Scientist: The target is a MoaD/ThiS family protein from Alphaproteobacteria, possibly just one domain of it, and the binder is a nanobody.

Target: MNLRVSFMGITSSLTGTRELALQIPDTTTLRGLLDDLEQRYGPEFGQRVYRNAKPPRLLQMCTRIFINGNMVDDSALDEILPPPEDGGEYPDVLVFILPAATGG

Starting nanobody, numbered sequentially: QVQLVESGGGSVQAGGSLRLSCAASGYTDSIIFMAWFRQAPGKGDERVAVILTINGNANYADSVKGRFTISQDNAKNTVYLQMNSLKPEDTALYYCASITLLSGDGGYNNWGQGTQVTVSS

This is the structural model for those sequences.
């Protein structure tokens, strides 16, 4: 399937782009996507997105992932990415990291 | 802080069209998503459209696909909802919402007060 991945803030800096178009297997999980991005862009990407170095890797508390405008959490990591919604649109996966909190 | 003000609501006969506007002010550079919700009397809220502001990618509820279009004019900090082929079941209070970088839980953290749309048969 064709997938669009969007980045902003720190993840845009780590990848050098705001958007990446991928062709991926229809069986790709969110974890599979994030692991592929780590391979592509280096271990700092993975360190910022995941809180664990060893399996099972879970998302950093500051990581935000939206699939087609819906926020997902650790329970989605091993789910297959959704096919294009009605009308043939590609899944849009936004990966970004909240800025560090300044107060409290 | 982001303030959202809707306009463009009104009454229209079935099959007609309306265009809603949502003007954002304040910390508009922090906005990640803008969305349109609607609430019909006696029903829960429904997100009818959402747009990712950095690239304009949009998603729609099945109930409005092919009839409604969300778009943006970033120079004016404004998001639009073009509503075509309106049906009586589209009658609702329409309101916009945003997710910003300051949303701690990733949910919508700014809401407009809404504009009424009434579709008569």
């Amino acid at each position: 399937m064709n997938l669009r991945v969007s980045f902003m803030g720190i993840t845009s800096s780590l990848t050098g782009t705001r958007e990446l178009a991928l062709q991926i297997p229809d069986t790709t999980t969110l974890r599979g996507l994030l692991d592929d991005l780590e391979q592509r862009y280096g271990p700092e990407f993975g360190q910022r997105v995941y809180r664990n170095a060893k399996p099972p890797r879970l998302l950093q508390m500051c990581t935000r992932i939206f699939i087609n405008g819906n926020m997902v959490d650790d329970s989605a990591l091993d789910e297959i990415l959704p096919p294009p919604e009605d009308g043939g649109e590609y899944p849009d996966v936004l990966v970004f990291i909240l800025p560090a909190a300044t107060g409290g | 802080q982001v303030q959202l003000v809707e306009s463009g609501g009104g009454s229209v006969q079935a099959g007609g069209s309306l265009r809603l506007s949502c003007a954002a002010s304040g910390y508009t550079d922090s906005i990640i998503f803008m969305a349109w919700f609607r609430q019909a009397p006696g029903k829960g809220d429904e997100r009818v459209a959402v747009i990712l502001t950095i690239n304009g990618n949009a998603n729609y509820a099945d109930s409005v696909k092919g009839r409604f279009t969300i778009s943006q004019d970033n120079a004016k900090n404004t998001v639009y909802l073009q509503m075509n082929s309106l049906k009586p079941e589209d009658t609702a209070l329409y309101y916009c919402a945003s997710i910003t970088l300051l949303s701690g839980d990733g949910g919508y953290n700014n809401w407009g007060q809404g504009t009424q749309v009434t579709v008569s048969s």

Where does it sit?

Colleague: On the target's strands around F66, L94 and F96, and the neighboring loops carrying M8, N68 and L98. Nothing here is measured in a lab: structures and outcomes alike are computed.

Scientist: What does the nanobody's F33L do, in CDR1?

Colleague: It ranks lower than the start. F33 lies against the target's F66, G69 and L94, and with leucine the complex cannot be placed reliably. A smaller, branched side chain probably covers that patch less well than a flat ring.

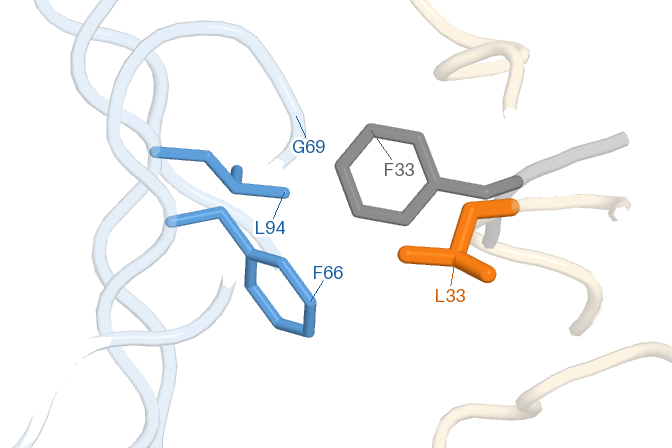
F33L beside the target's F66, G69 and L94, with the old side chain gray, the new one orange and target residues blue. Throughout, dashed lines are the polar contacts of just the one model drawn; the text counts only contacts that most of the models share.

Scientist: And F33M, N59K, G104P and D105N together?

Colleague: A predicted loss, with the docking uncertain. Besides losing the ring, this mutant alters N59, which rests on the target's N68, and D105, which grazes M71. Proline also constrains the backbone where G104 hydrogen-bonds to the target's R64. No single mutation can be blamed.

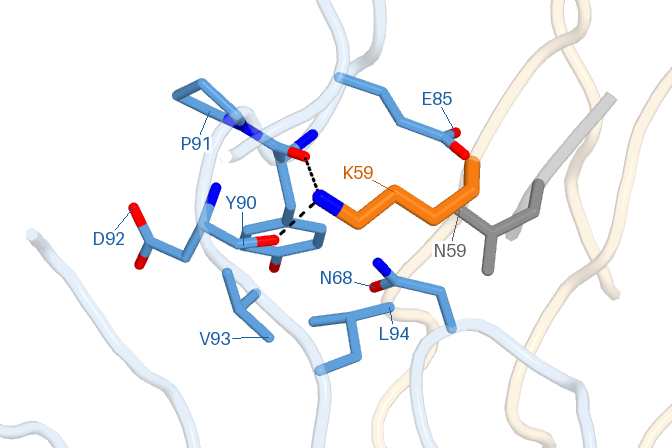
N59K near the target's N68, E85 and D92.

Scientist: What about I32F, in CDR1?

Colleague: Predicted affinity decreases. I32 nestles against the target's M8 and F96. Phenylalanine is hydrophobic too, but yields no dependable complex, suggesting that shape matters here.

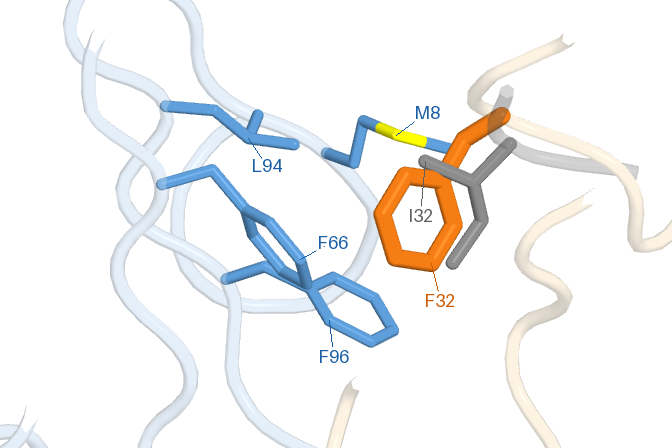
I32F near the target's M8, F66 and F96.

Scientist: I32L with N59E?

Colleague: The pair ranks lower, and its placement is unclear. Leucine changes the branching against the target's M8 and F96, while glutamate brings negative charge near its acidic E85 and D92. Either could hurt.

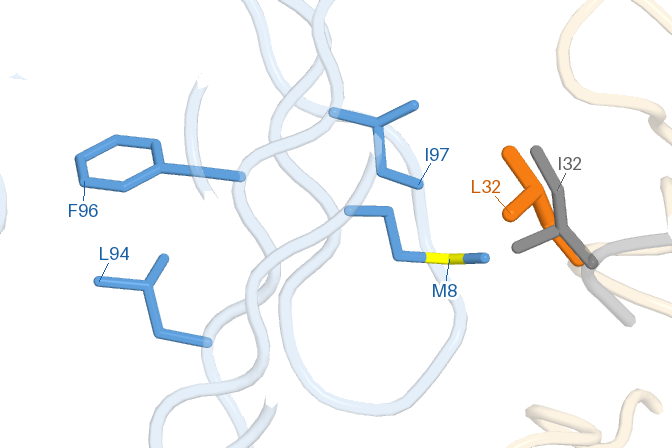
I32L beside the target's M8, L94 and F96.

Scientist: Suppose I32L comes with G106R, in CDR3.

Colleague: That is also a predicted loss, without a reliable structure. G106 only skims the target's F66 and M71, so arginine might crowd them, but I32L could be responsible instead.

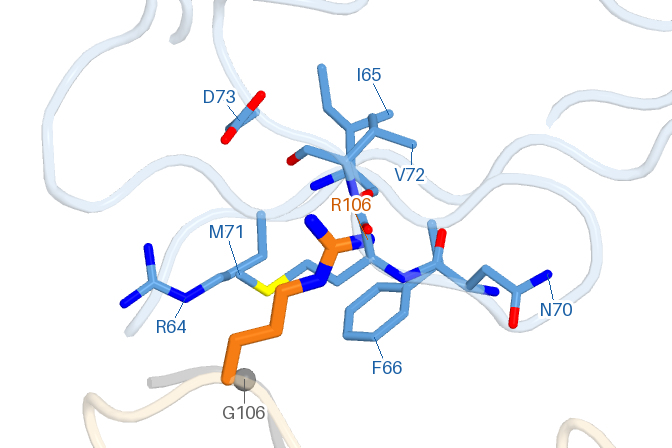
G106R, overlaid on the earlier design's pose, near the target's R64, F66 and M71.

Scientist: How do N55I and N59T fare, in CDR2?

Colleague: They rank lower. Isoleucine cannot make N55's side-chain hydrogen bond to the target's S6, and threonine is shorter at the N68 contact. With the docking unresolved, those explanations are tentative.

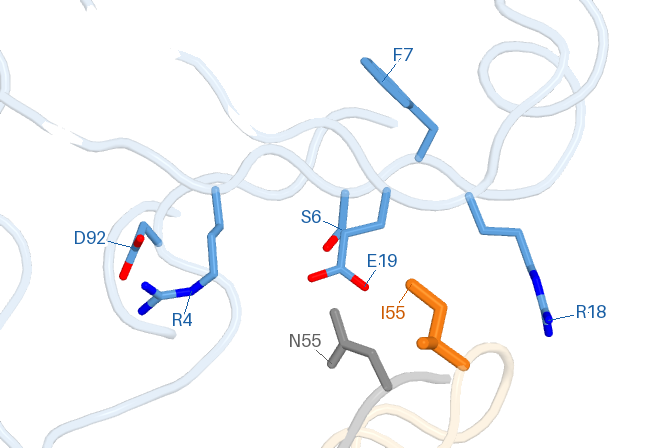
N55I near the target's R4, S6 and E19.

Scientist: N59H with L101T?

Colleague: Predicted affinity increases, and this mutant becomes the incumbent. H59 keeps the contact with the target's N68 and adds a hydrogen bond to D92. In CDR3, T101 touches the target's F96 as leucine did. The new bond is a plausible cause, though neither mutation is isolated.

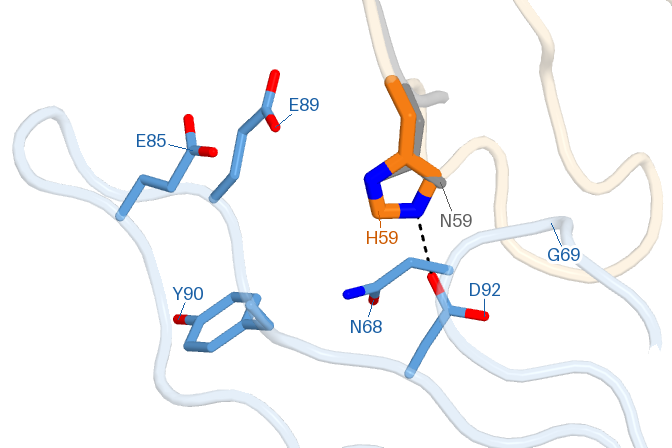
N59H beside the target's N68 and D92.

Scientist: What happens with I31W, I32F, N55W and G104D?

Colleague: They rank far below the incumbent, with no trustworthy complex. I31 has no lasting contact, and N55 now only brushes the target's R4, S6 and E19. The added rings may be too bulky, I32F already loses alone, and aspartate could disturb the backbone bond to the target's R64.

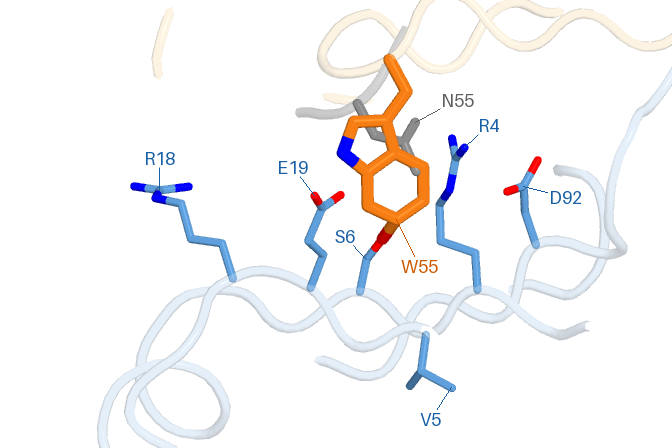
N55W near the target's R4, S6 and E19.

Scientist: And L52Y, I54W, N57Y and H59D, all in CDR2?

Colleague: A large predicted loss. The nanobody's L52, N57 and H59 all meet the target's D92, while I54 grazes S6, M8 and R18. The mutant's placement is uncertain, but large rings and a negative charge around D92 plausibly disrupt that arrangement.

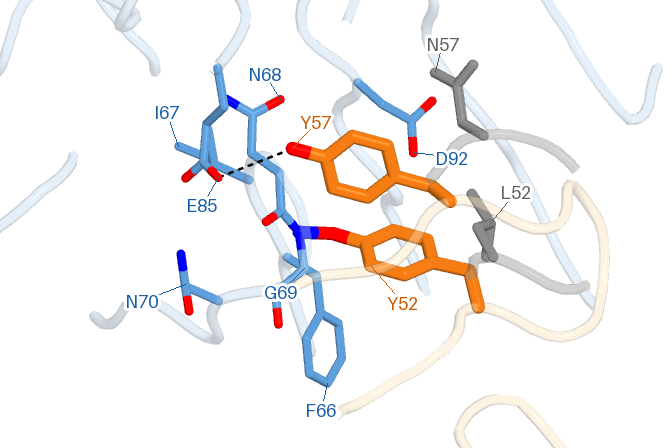
L52Y and N57Y near the target's N68, G69 and D92.

Scientist: What does S103M do, in CDR3?

Colleague: It ranks higher and is carried forward. Serine scarcely reaches the target's L98, whereas methionine lies against R64, F66, F96 and L98. Its flexible, nonpolar chain seems to fill a hydrophobic patch. The nanobody's N57 also gains contact with the target's R4, and the gain comes despite losing G104's backbone bond to R64.

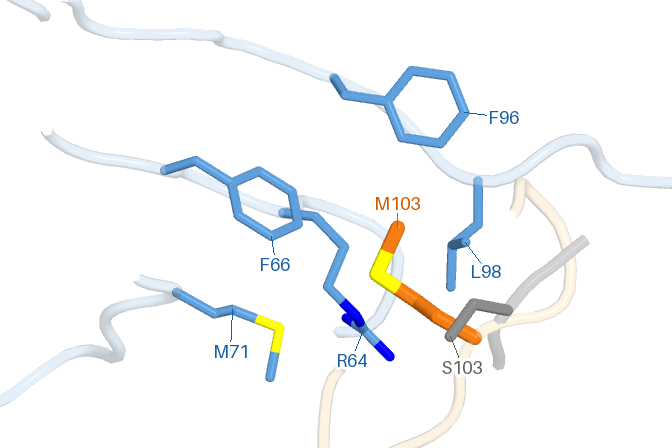
S103M among the target's R64, F66, F96 and L98.

Scientist: F33I with I54V?

Colleague: Predicted affinity decreases. I33 keeps the target's F66 but loses G69 and L94, supporting the idea that the ring spans this patch best. Position 54 shifts from the target's R18 to M8. The nanobody's I32 picks up F66, while N57 loses R4. Either mutation may contribute.

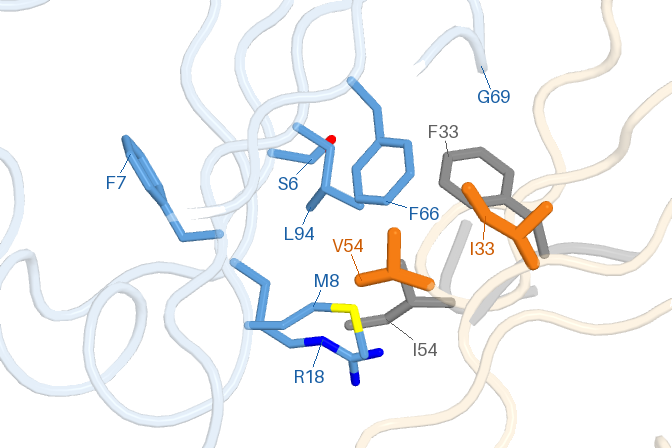
I54V and F33I near the target's M8, R18, F66, G69 and L94.

Scientist: I32L with L52I?

Colleague: This mutant ranks far lower and cannot be docked with confidence. I32 sits against the target's M8 and F96, and L52 lightly touches S6, D92 and L94. Only branching changes, which suggests a tight fit. Every mutant carrying I32L loses, though it never appears alone.

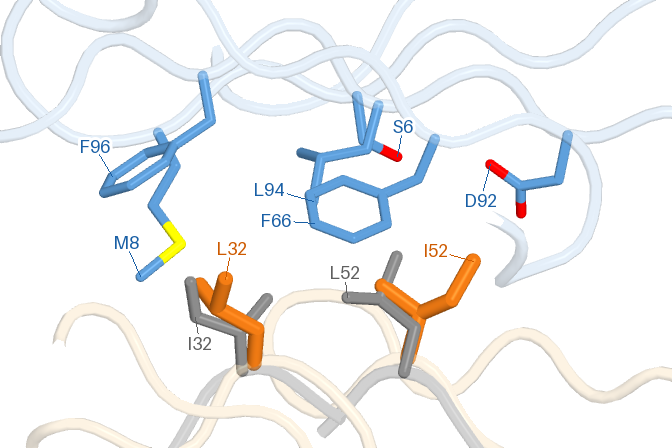
I32L and L52I near the target's M8, D92, L94 and F96.

Scientist: How about F33A and G107L?

Colleague: The predicted loss is large, and the binding mode unclear. Alanine removes the ring covering the target's F66, G69 and L94, while leucine adds bulk where CDR3's G107 just grazes M71.

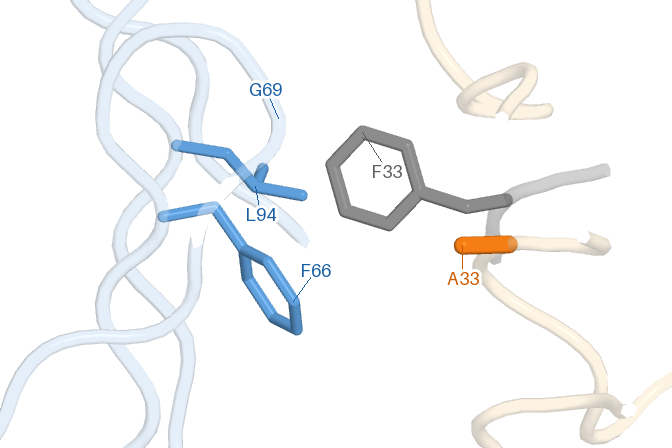
F33A beside the target's F66, G69 and L94.

Scientist: M103Y with G107M?

Colleague: Predicted affinity decreases sharply. Neither new side chain holds a lasting contact, so M103's hydrophobic interactions are gone. G104's backbone bond to the target's R64 returns without compensating. Tyrosine may be too rigid, or methionine at 107 may displace the loop.

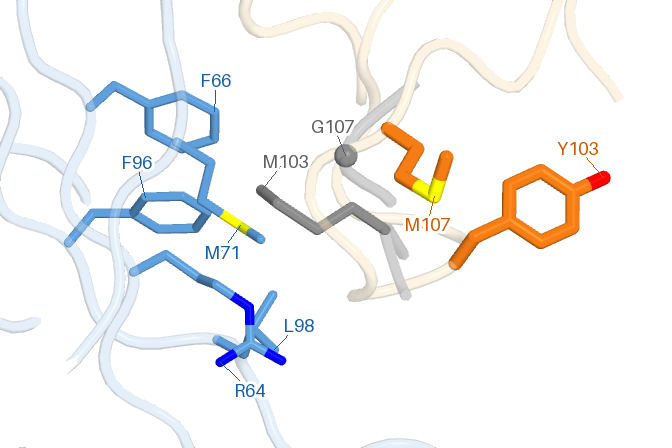
M103Y and G107M near the target's R64, F66, M71 and L98.

Scientist: And G107Y alone?

Colleague: It ranks far lower. Where glycine hardly meets the target, tyrosine rests on F66 and M71 and hydrogen-bonds to M71's backbone, so the contacts don't explain the result. Perhaps the loop needs glycine's backbone freedom, which would also fit the leucine and methionine mutants.

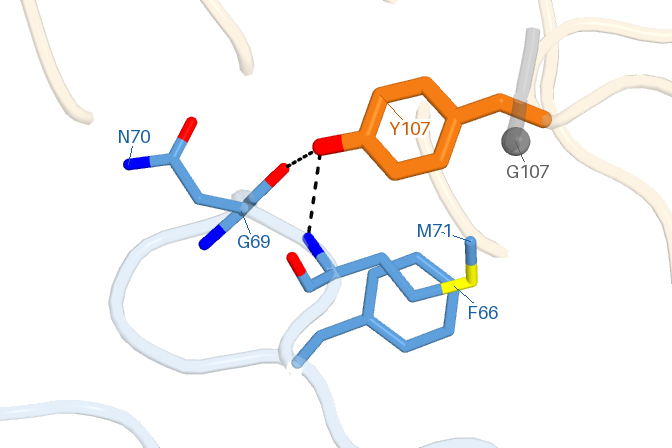
G107Y beside the target's F66 and M71.

Scientist: What about I54M and G104K?

Colleague: A predicted gain, making this the incumbent. M54 keeps the target's R18 and also lies against S6, perhaps thanks to its longer reach. K104 only brushes the target's M71, where glycine brushed R64 as well. The contacts point toward methionine, but cannot separate the two.

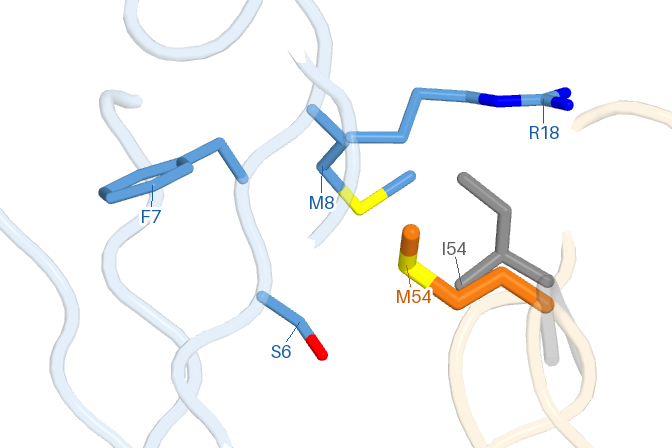
I54M beside the target's S6, M8 and R18.

Scientist: L52H with H59A?

Colleague: Predicted affinity decreases greatly, and no reliable complex emerges. By now H59 lacks its D92 bond but still rests on the target's N68, which alanine may be too short to reach. Histidine at 52 puts a polar ring near the target's S6, D92 and L94.

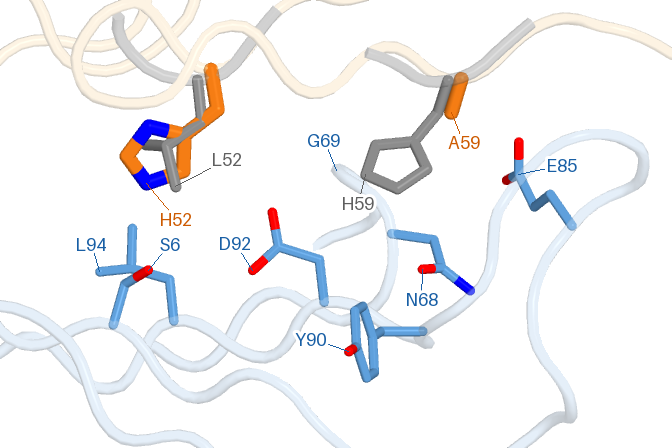
H59A and L52H near the target's N68, D92 and L94.

Scientist: D105M and G106Y?

Colleague: They rank lower. Both original residues skim the target's M71. Y106 now leans on it, while M105 makes no lasting contact. The contacts offer little explanation; losing glycine or exposing methionine might unsettle CDR3.

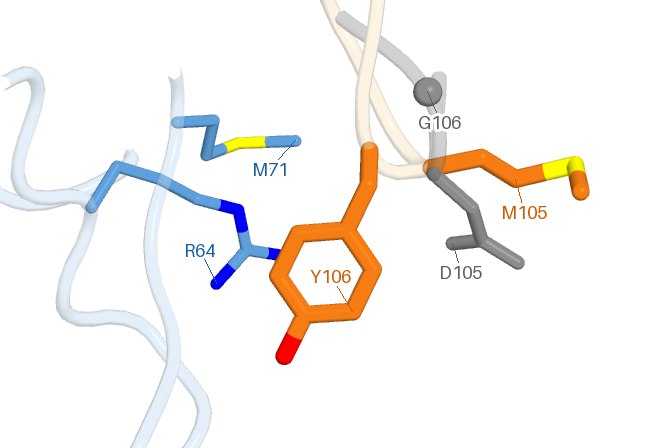
G106Y and D105M near the target's R64 and M71.

Scientist: And T53I, N57R, L102F and N109D?

Colleague: This mutant ranks higher and is kept. N57 rests on the target's D92; arginine retains that contact, reaches Y90 and hydrogen-bonds to its backbone. A long, positive side chain should suit this acidic neighborhood. The other positions have no lasting target contact before or after, though they could help indirectly.

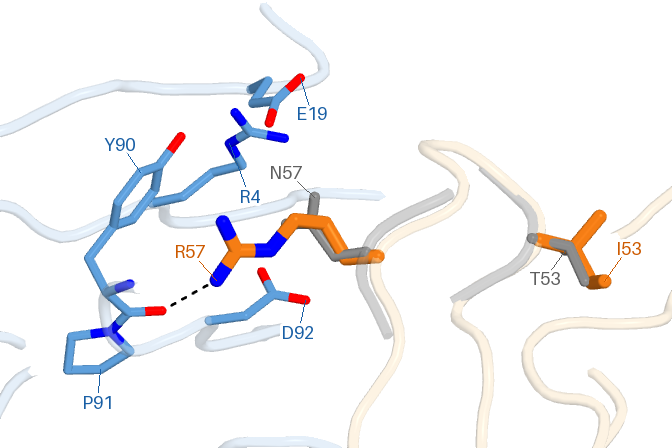
N57R and T53I near the target's Y90, P91 and D92.

Scientist: Which design is best overall?

Colleague: That one, which ranks far higher than the start and has a confidently predicted interface. It carries T53I, I54M, N57R, N59H, L101T, L102F, S103M, G104K and N109D.

Final sequence: QVQLVESGGGSVQAGGSLRLSCAASGYTDSIIFMAWFRQAPGKGDERVAVILIMNGRAHYADSVKGRFTISQDNAKNTVYLQMNSLKPEDTALYYCASITTFMKDGGYDNWGQGTQVTVSS

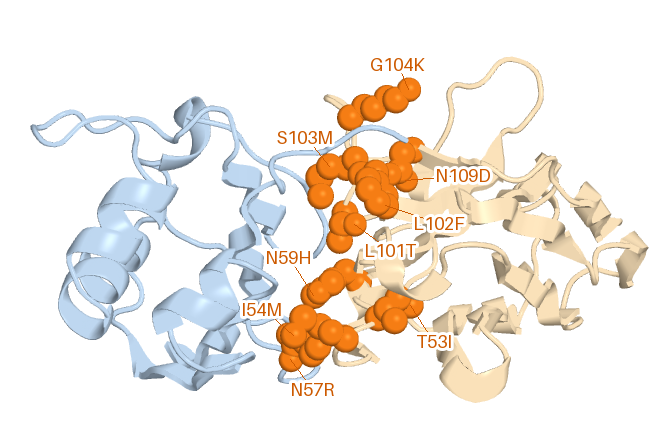
The final complex, with the target pale blue, the nanobody pale orange and side chains differing from the start as orange spheres.

Scientist: So what does this target want from a binder?

Colleague: The predictions favor close-fitting hydrophobic cover of its F66, L94, F96, M8 and L98. On the nanobody, that means branched I32, aromatic F33 and flexible M103, the clearest single gain, with I99 and T101 alongside. Around that core, framework R47 hydrogen-bonds to the target's G69 backbone and N70. They also favor flexible M54 toward the target's S6 and R18, positive R57 by Y90 and D92, and polar H59 against N68, though each arrives with other mutations. They disfavor replacing I32 or F33, piling large rings into CDR2, and putting bulk in place of G106 or especially G107, even when it adds contacts.